Target, a mitochondrial protein from Oomycota (possibly a single domain of it): MSAVAKSFKNAFQVLTPTREYGVGKRVTRGIWDKYAEPSYWEVVRIRPSPDLKHGKVFGRFTFRGKTDPNVKRINGVLKKDWSLYEA

Starting design, a minibinder of 66 residues: LKERRRRLERRLRELEAAIPIQEAASNANSGDSKASAAAFRIIVNLIQMYDAVEDELVEVEEEEQD

Modelled complex:
Amino acid sequence: MSAVAKSFKNAFQVLTPTREYGVGKRVTRGIWDKYAEPSYWEVVRIRPSPDLKHGKVFGRFTFRGKTDPNVKRINGVLKKDWSLYEA
Amino acid sequence: LKERRRRLERRLRELEAAIPIQEAASNANSGDSKASAAAFRIIVNLIQMYDAVEDELVEVEEEEQD
Repeated sequence: MSAVAKSFKNAFQVLTPTREYGVGKRVTRGIWDKYAEPSYWEVVRIRPSPDLKHGKVFGRFTFRGKTDPNVKRINGVLKKDWSLYEA
Repeated sequence: LKERRRRLERRLRELEAAIPIQEAASNANSGDSKASAAAFRIIVNLIQMYDAVEDELVEVEEEEQD
């Protein structure tokens, strides 16, 4: 993986300002922008810490157009390259 | 410590190299739906491991700033 695109927000900074802390929203990382096919996590559950900058996020992963149906913990959440996925 | 950071960076490079190798193997099985699904789950696991190591590096870098 090449680290290319930059966002200044980690996953919690993207999700916590939204209603229900972003449950049902899709989020992606900048490192996946190089792929033509969509890559994102669909947020199912979030367990933020009291500071709203750490915690646990769970969801379903779509990688290059294929979806893993299992809900898993989303990792990489502290890296500052997350954004909402709009397509 | 610095030693943990170096081990994590090495692991990150190893995982980054493994993902395209596994993607190539997955493409070789694209006509077999069972083999394709199994290969995809391996790719997903590698990505999760890579991302988890990146989270650990963020934590280590924050500790080293003290």

The site had an aromatic patch on the target's strands, Trp41, Phe61 and Phe63, with basic residues around it, including Arg29, Arg64, Lys66 and Lys79. It also took in a target loop running from Asn75 through Gly76 and Val77 to Leu78. The binder lay across this surface mainly by its second helix, while its first helix reached target Arg64. All structures and binding effects described here were computed, not measured.

The first mutant combined p.Ile47Phe and p.Tyr50Leu in the second helix, and with these, binding was likely to be far poorer than for the starting design. Binder Ile47 had rested against target Phe61 and Phe63, while binder Tyr50 only grazed target Ile31. The mutant could not be placed reliably on the target. A rigid ring at position 47 may have crowded the aromatic patch, though the two mutations were not tested apart.

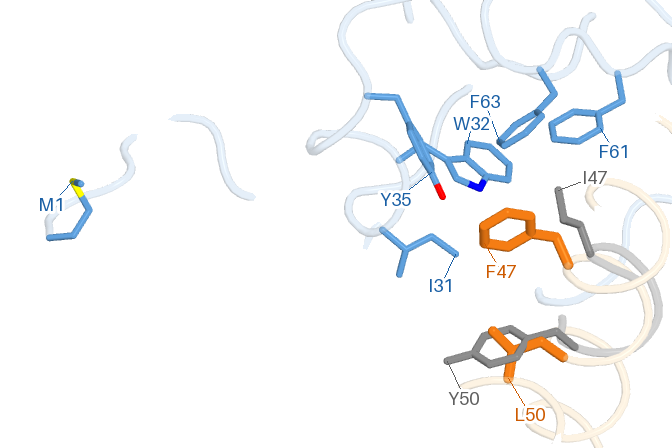
Binder p.Ile47Phe and p.Tyr50Leu near target Ile31, Phe61 and Phe63, with old side chains gray, new ones orange and target residues blue. The close-ups each come from a single predicted structure, whose polar contacts are dashed; only those that persist from model to model count as bonds in the text.

The pair p.Ile19Phe and p.Asp55Phe was predicted to weaken binding greatly. Binder Ile19, in the first helix, had made no lasting contact, but binder Asp55 had hydrogen-bonded to the backbone of target Gly76, Val77 and Leu78. A carboxylate can accept hydrogen bonds from a run of backbone amides and a phenyl ring cannot, which may explain why no convincing complex emerged.

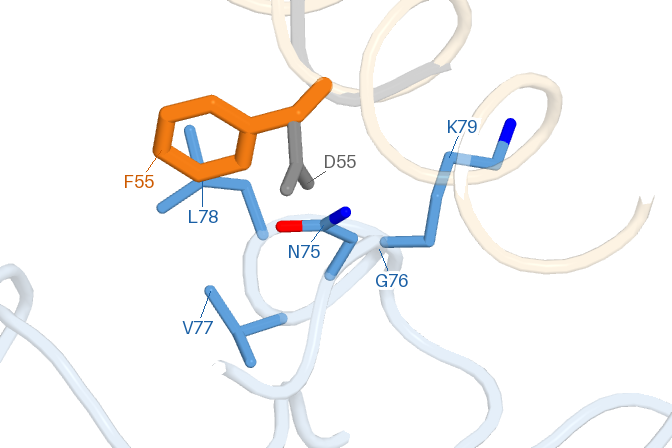
Binder p.Asp55Phe, laid onto the earlier pose, beside target Asn75 to Lys79.

Together, p.Asp51His and p.Asp55Leu were likely to be highly detrimental relative to the starting design. Binder Asp51 had formed a salt bridge with target Arg29 and lain against Asn75 and Gly76. The mutant gave up that carboxylate and the one at position 55, and its position on the target became uncertain. Leucine resembles aspartate in shape, but its side chain cannot hydrogen-bond.

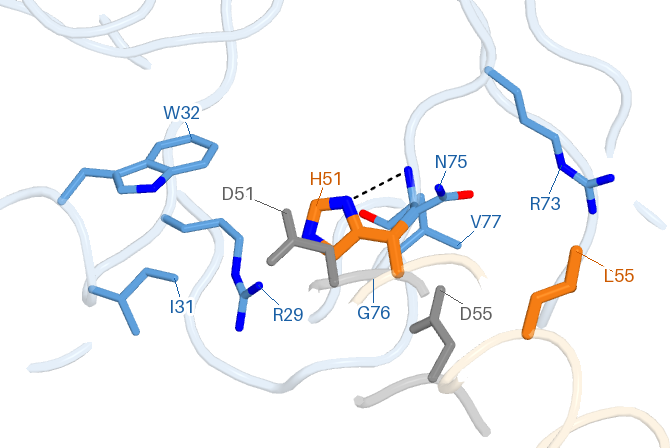
Binder p.Asp51His and p.Asp55Leu with target Arg29, Asn75, Gly76 and Val77.

Predicted binding also deteriorated sharply after p.Arg41Leu and p.Asp55Ser. Binder Arg41 had no regular partner on the target, so the lack of a credible binding mode pointed again toward position 55. Serine is polar, but was probably too short to replace aspartate, and it lacked the charge.

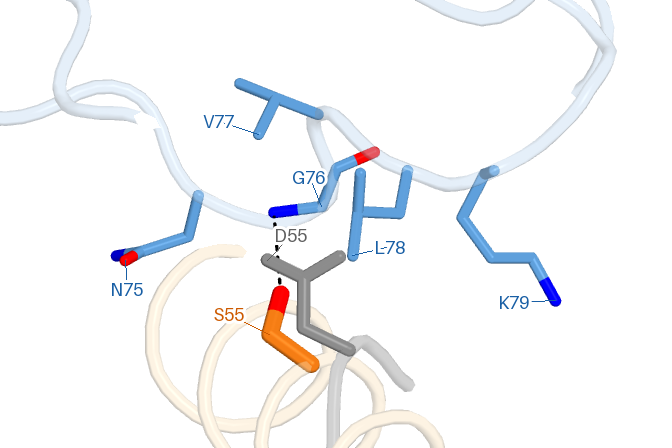
Binder p.Asp55Ser against the target loop from Asn75 to Lys79.

With p.Tyr50His and p.Asp51Gly, binding was likely to be better, and this mutant became the current lead. Binder His50 brushed target Ile31 as the tyrosine had. Binder Gly51 lost the salt bridge to target Arg29 but kept the main-chain hydrogen bond to Gly76. Elsewhere, binder Glu23 gained a hydrogen bond to target Tyr35, binder Ala52 eased away from target Asn75, and binder Glu54 lost its salt bridge to target Lys79. These contacts did not readily explain the gain, although removing a side chain may have relieved crowding beside the loop.

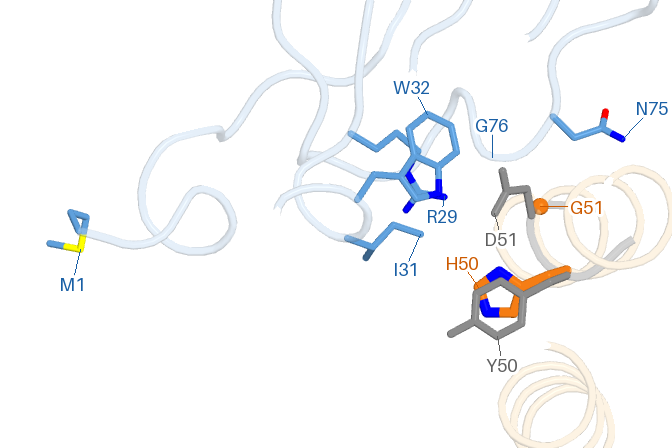
Binder p.Tyr50His and p.Asp51Gly near target Arg29, Ile31, Asn75 and Gly76.

On that background, p.Phe40Asp with p.Asp55Ile was predicted to weaken binding severely. Binder Phe40 had spread over target Phe63, Lys66, Thr67 and Asp68. An aspartate there offered little nonpolar surface and risked repelling target Asp68, while binder Ile55 had no side-chain hydrogen bonds to offer the loop. Either could have accounted for the absence of a dependable complex.

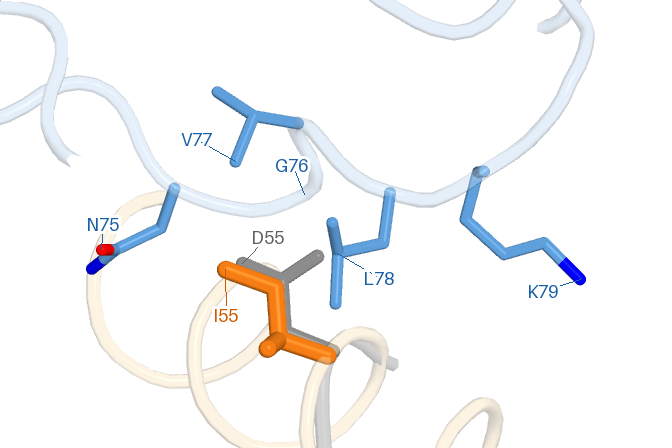
Binder p.Asp55Ile, superimposed on the earlier pose, with target Asn75 to Lys79.

Relative to the current lead, p.Asp55Glu with p.Val58Tyr was likely detrimental. Binder Glu55 still hydrogen-bonded to the backbone of target Gly76 and Val77, but no longer to Leu78. Binder Tyr58 leaned on target Leu78 as valine had, while binder Glu59 lost its contact there. The result suggested that side-chain length mattered as well as charge at position 55, though the bulky tyrosine may have contributed.

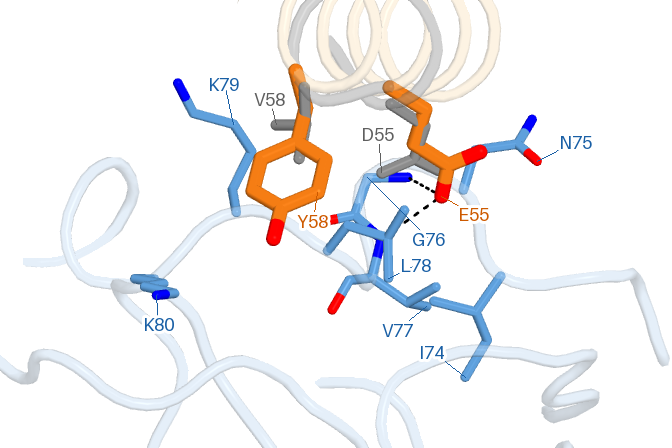
Binder p.Asp55Glu and p.Val58Tyr alongside target Ile74 to Lys80.

Modelled binding remained comparable after p.Ala52Lys, and the mutation was not kept. Both alanine and lysine only skimmed target Asn75 and Gly76. A long, flexible side chain at the rim of an interface can turn toward solvent, which plausibly happened here.

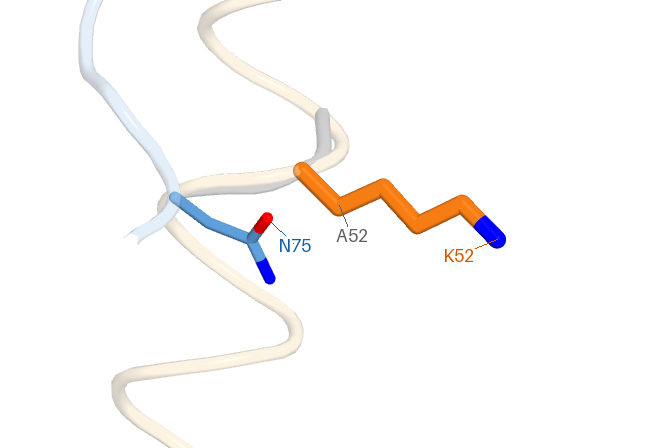
Binder p.Ala52Lys next to target Asn75.

When p.Phe40Trp and p.Asp55Leu were made, binding was likely to be much poorer. No trustworthy arrangement was found, so it was unclear whether tryptophan could cover target Phe63 and Lys66 to Asp68 as phenylalanine had. Losing the loop hydrogen bonds of binder Asp55 could have been enough, and the mutant therefore said little about tryptophan itself.

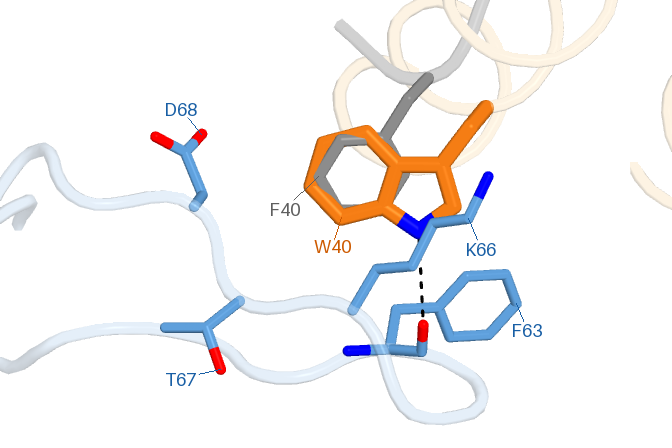
Binder p.Phe40Trp with target Phe63, Lys66, Thr67 and Asp68.

In the first helix, p.Glu23Val with p.Asn27Asp was predicted to strengthen binding, and both were carried forward. Binder Glu23 had paired with target Arg64, hydrogen-bonded to Tyr35 and lain against Tyr35 and Phe63. Binder Val23 kept the Phe63 contact, and binder Asp27 took over the salt bridge from one turn along the helix, where asparagine had made no steady contact. This looked like a useful division of labour, with a nonpolar residue for the ring and an acid for the arginine.

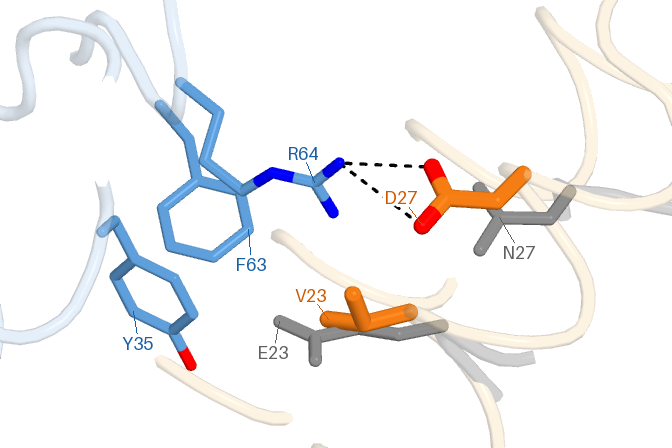
Binder p.Glu23Val and p.Asn27Asp facing target Tyr35, Phe63 and Arg64.

The single mutation p.Glu54Lys was likely to be strongly detrimental relative to the new lead. Binder Glu54 had formed a salt bridge with target Arg29 and rested on Lys79. The lysine preserved the latter contact but brought a positive charge close to target Arg29. Since nothing else was mutated, the loss belonged to this position, most plausibly because attraction had turned into repulsion.

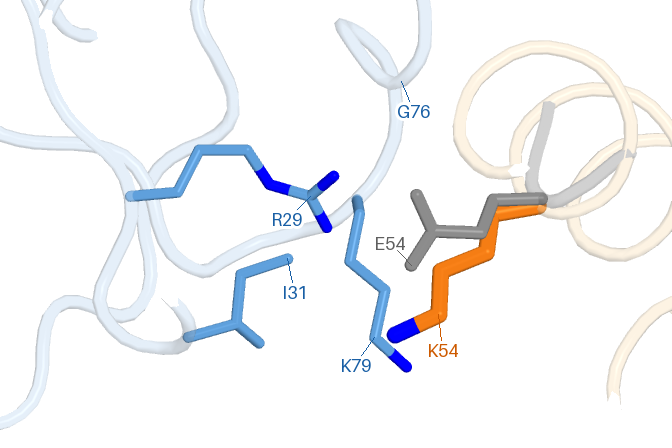
Binder p.Glu54Lys near target Arg29, Ile31, Gly76 and Lys79.

Computed binding improved after p.Asp66Gln, which joined the current lead. This was the binder's last residue, and neither side chain engaged the target consistently. The mutation removed a negative charge from a very acidic tail, but the contacts offered no explanation for the gain.

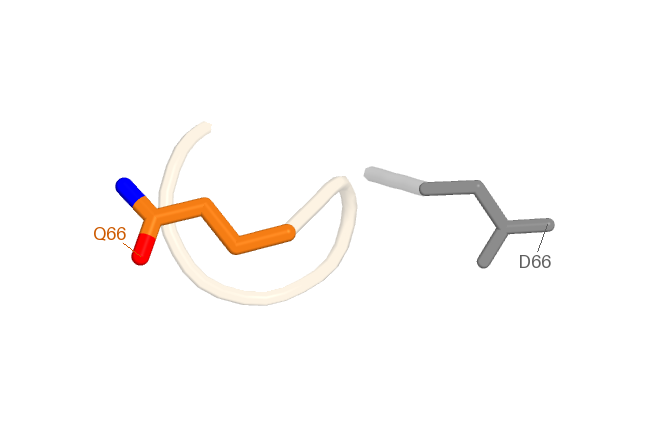
Binder p.Asp66Gln, with the old binder laid onto the new pose and no target residue near enough to draw.

With p.Val23Trp and p.Phe40Lys, binding was expected to be far poorer. In the current lead, binder Val23 sat against target Phe63 and Arg64, and binder Phe40 against target Lys66, Thr67 and Asp68. The mutant had no well-defined placement. Tryptophan may have been too large for the first spot, or lysine a poor substitute for a flat ring beside the positive target Lys66.

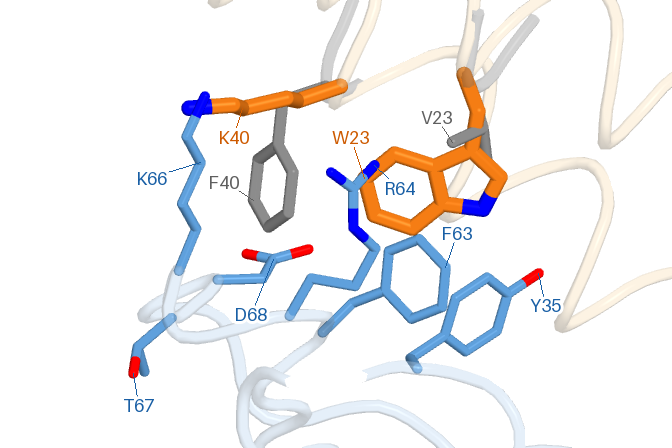
Binder p.Val23Trp and p.Phe40Lys, overlaid on the earlier pose, with target Tyr35, Phe63, Arg64 and Lys66 to Asp68.

The combination of p.Ile43Met and p.Glu54Phe was predicted to weaken binding. Binder Met43 met target Phe63 as isoleucine had, and binder Phe54 stayed against target Lys79 but gave up the salt bridge to Arg29. New packing, of binder Val23 on target Tyr35 and of binder Gln48 and Ala52 on target Asn75, did not make up the difference. The setback was smaller than with lysine at position 54, consistent with removal of the charge costing less than its reversal.

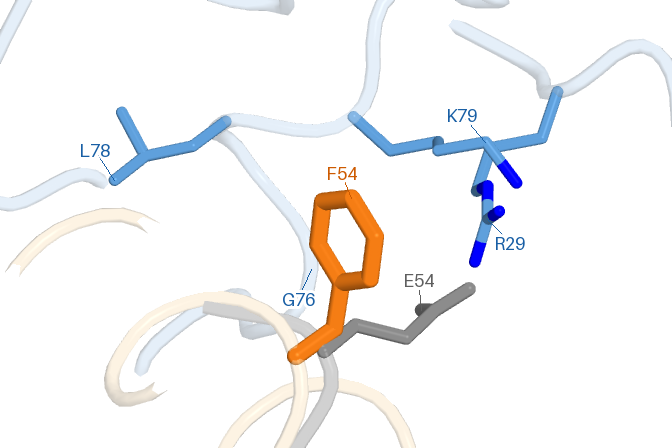
Binder p.Glu54Phe among target Arg29, Gly76, Leu78 and Lys79.

Compared with the current lead, p.Ser36Gln with p.Ile47Arg was likely detrimental. Binder Gln36 preserved the serine's hydrogen bond to target Lys66. Binder Arg47 still touched target Phe61 and gained a hydrogen bond to Tyr35, but lost the isoleucine's contact with Phe63. The cost probably came from putting a charged group on the aromatic patch, although an effect of the glutamine could not be excluded.

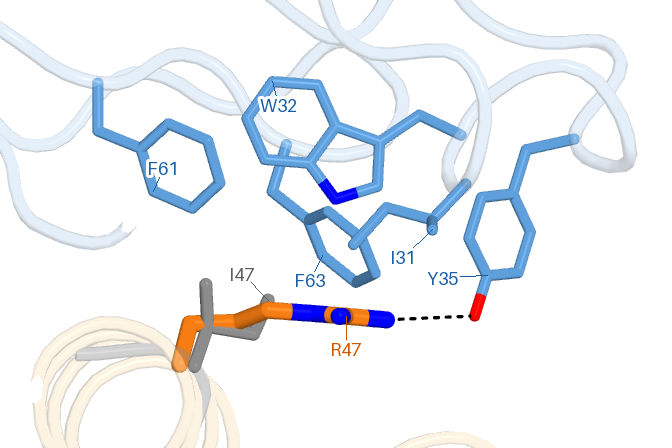
Binder p.Ile47Arg with target Ile31, Trp32, Tyr35, Phe61 and Phe63.

Predicted binding deteriorated after p.Asp55Asn and p.Val58Ala. Binder Asn55 hydrogen-bonded to target Asn75 and the backbone of Gly76, but let go of the Val77 and Leu78 backbone. Binder Ala58 hardly reached target Leu78, which valine had packed against. Asparagine is close to aspartate in size but swaps a charged acceptor for a neutral donor, so both mutations may have loosened the hold on the loop.

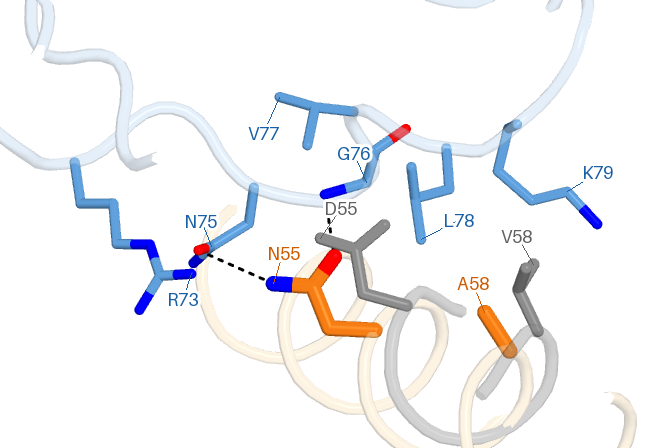
Binder p.Asp55Asn and p.Val58Ala beside target Arg73 and Asn75 to Lys79.

Once p.Ser26Gly and p.Glu63Leu were made, binding was likely to be better, and both were retained. Binder position 26, in the first helix, and binder position 63, late in the second, had no persistent target contact before or after. A hydrogen bond between binder Glu62 and target His54 disappeared. The contacts left this improvement unexplained.

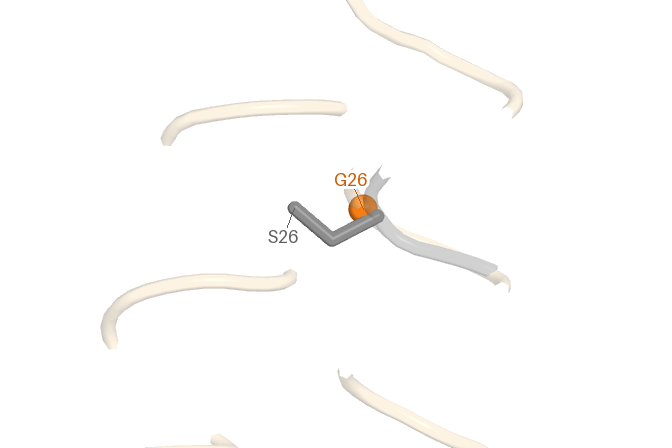
Binder p.Ser26Gly, with no target residue close enough to be shown.

The mutant carrying p.Val23Met and p.Asp27Phe was predicted to bind more weakly than the current lead. Binder Met23 reached target Tyr35 as well as Phe63, binder Phe27 lay against target Phe63, Arg64 and Lys66, and binder Phe40 regained target Phe63. However, the salt bridge from binder Asp27 to target Arg64 was gone. The added packing apparently did not compensate for that charge pair.

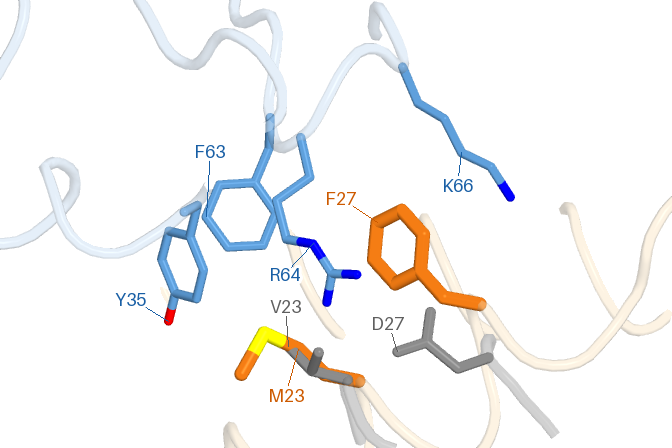
Binder p.Val23Met and p.Asp27Phe near target Tyr35, Phe63, Arg64 and Lys66.

The best design overall carried p.Glu23Val, p.Ser26Gly, p.Asn27Asp, p.Tyr50His, p.Asp51Gly, p.Glu63Leu and p.Asp66Gln. It was predicted to bind far better than the starting design, and its interface was modelled with confidence.

Its sequence was: LKERRRRLERRLRELEAAIPIQVAAGDANSGDSKASAAAFRIIVNLIQMHGAVEDELVEVEELEQQ

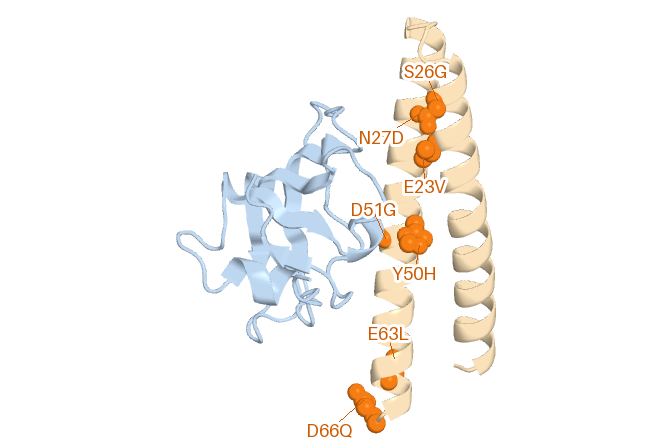
The whole final complex, with the target pale blue, the binder pale orange and side chains that differ from the start as orange spheres.

Taken together, the predictions favored a binder with well-placed acids: Asp55 for the backbone of target Gly76 to Leu78, Glu54 for target Arg29, and Asp27 for target Arg64. Every mutant that replaced binder Asp55 fared worse, less severely with glutamate or asparagine, although each also carried a second mutation.

They also favored nonpolar side chains of moderate size, binder Val23, Ile43, Val44 and Ile47, over target Phe61 and Phe63, with the ring of binder Phe40 along target Lys66 to Asp68 and binder Val58 and Glu59 against target Leu78. Binder Ser36 and Gln48 supplied hydrogen bonds to target Lys66 and to Arg73 and Asn75 respectively, and binder Gly51, introduced alongside His50, met target Gly76 through its backbone alone. The predictions argued against a positive charge facing target Arg29, against charged or bulkier residues at binder position 47, against charged ones at position 40, and against trading the acids at positions 27, 54 and 55 for hydrophobic bulk.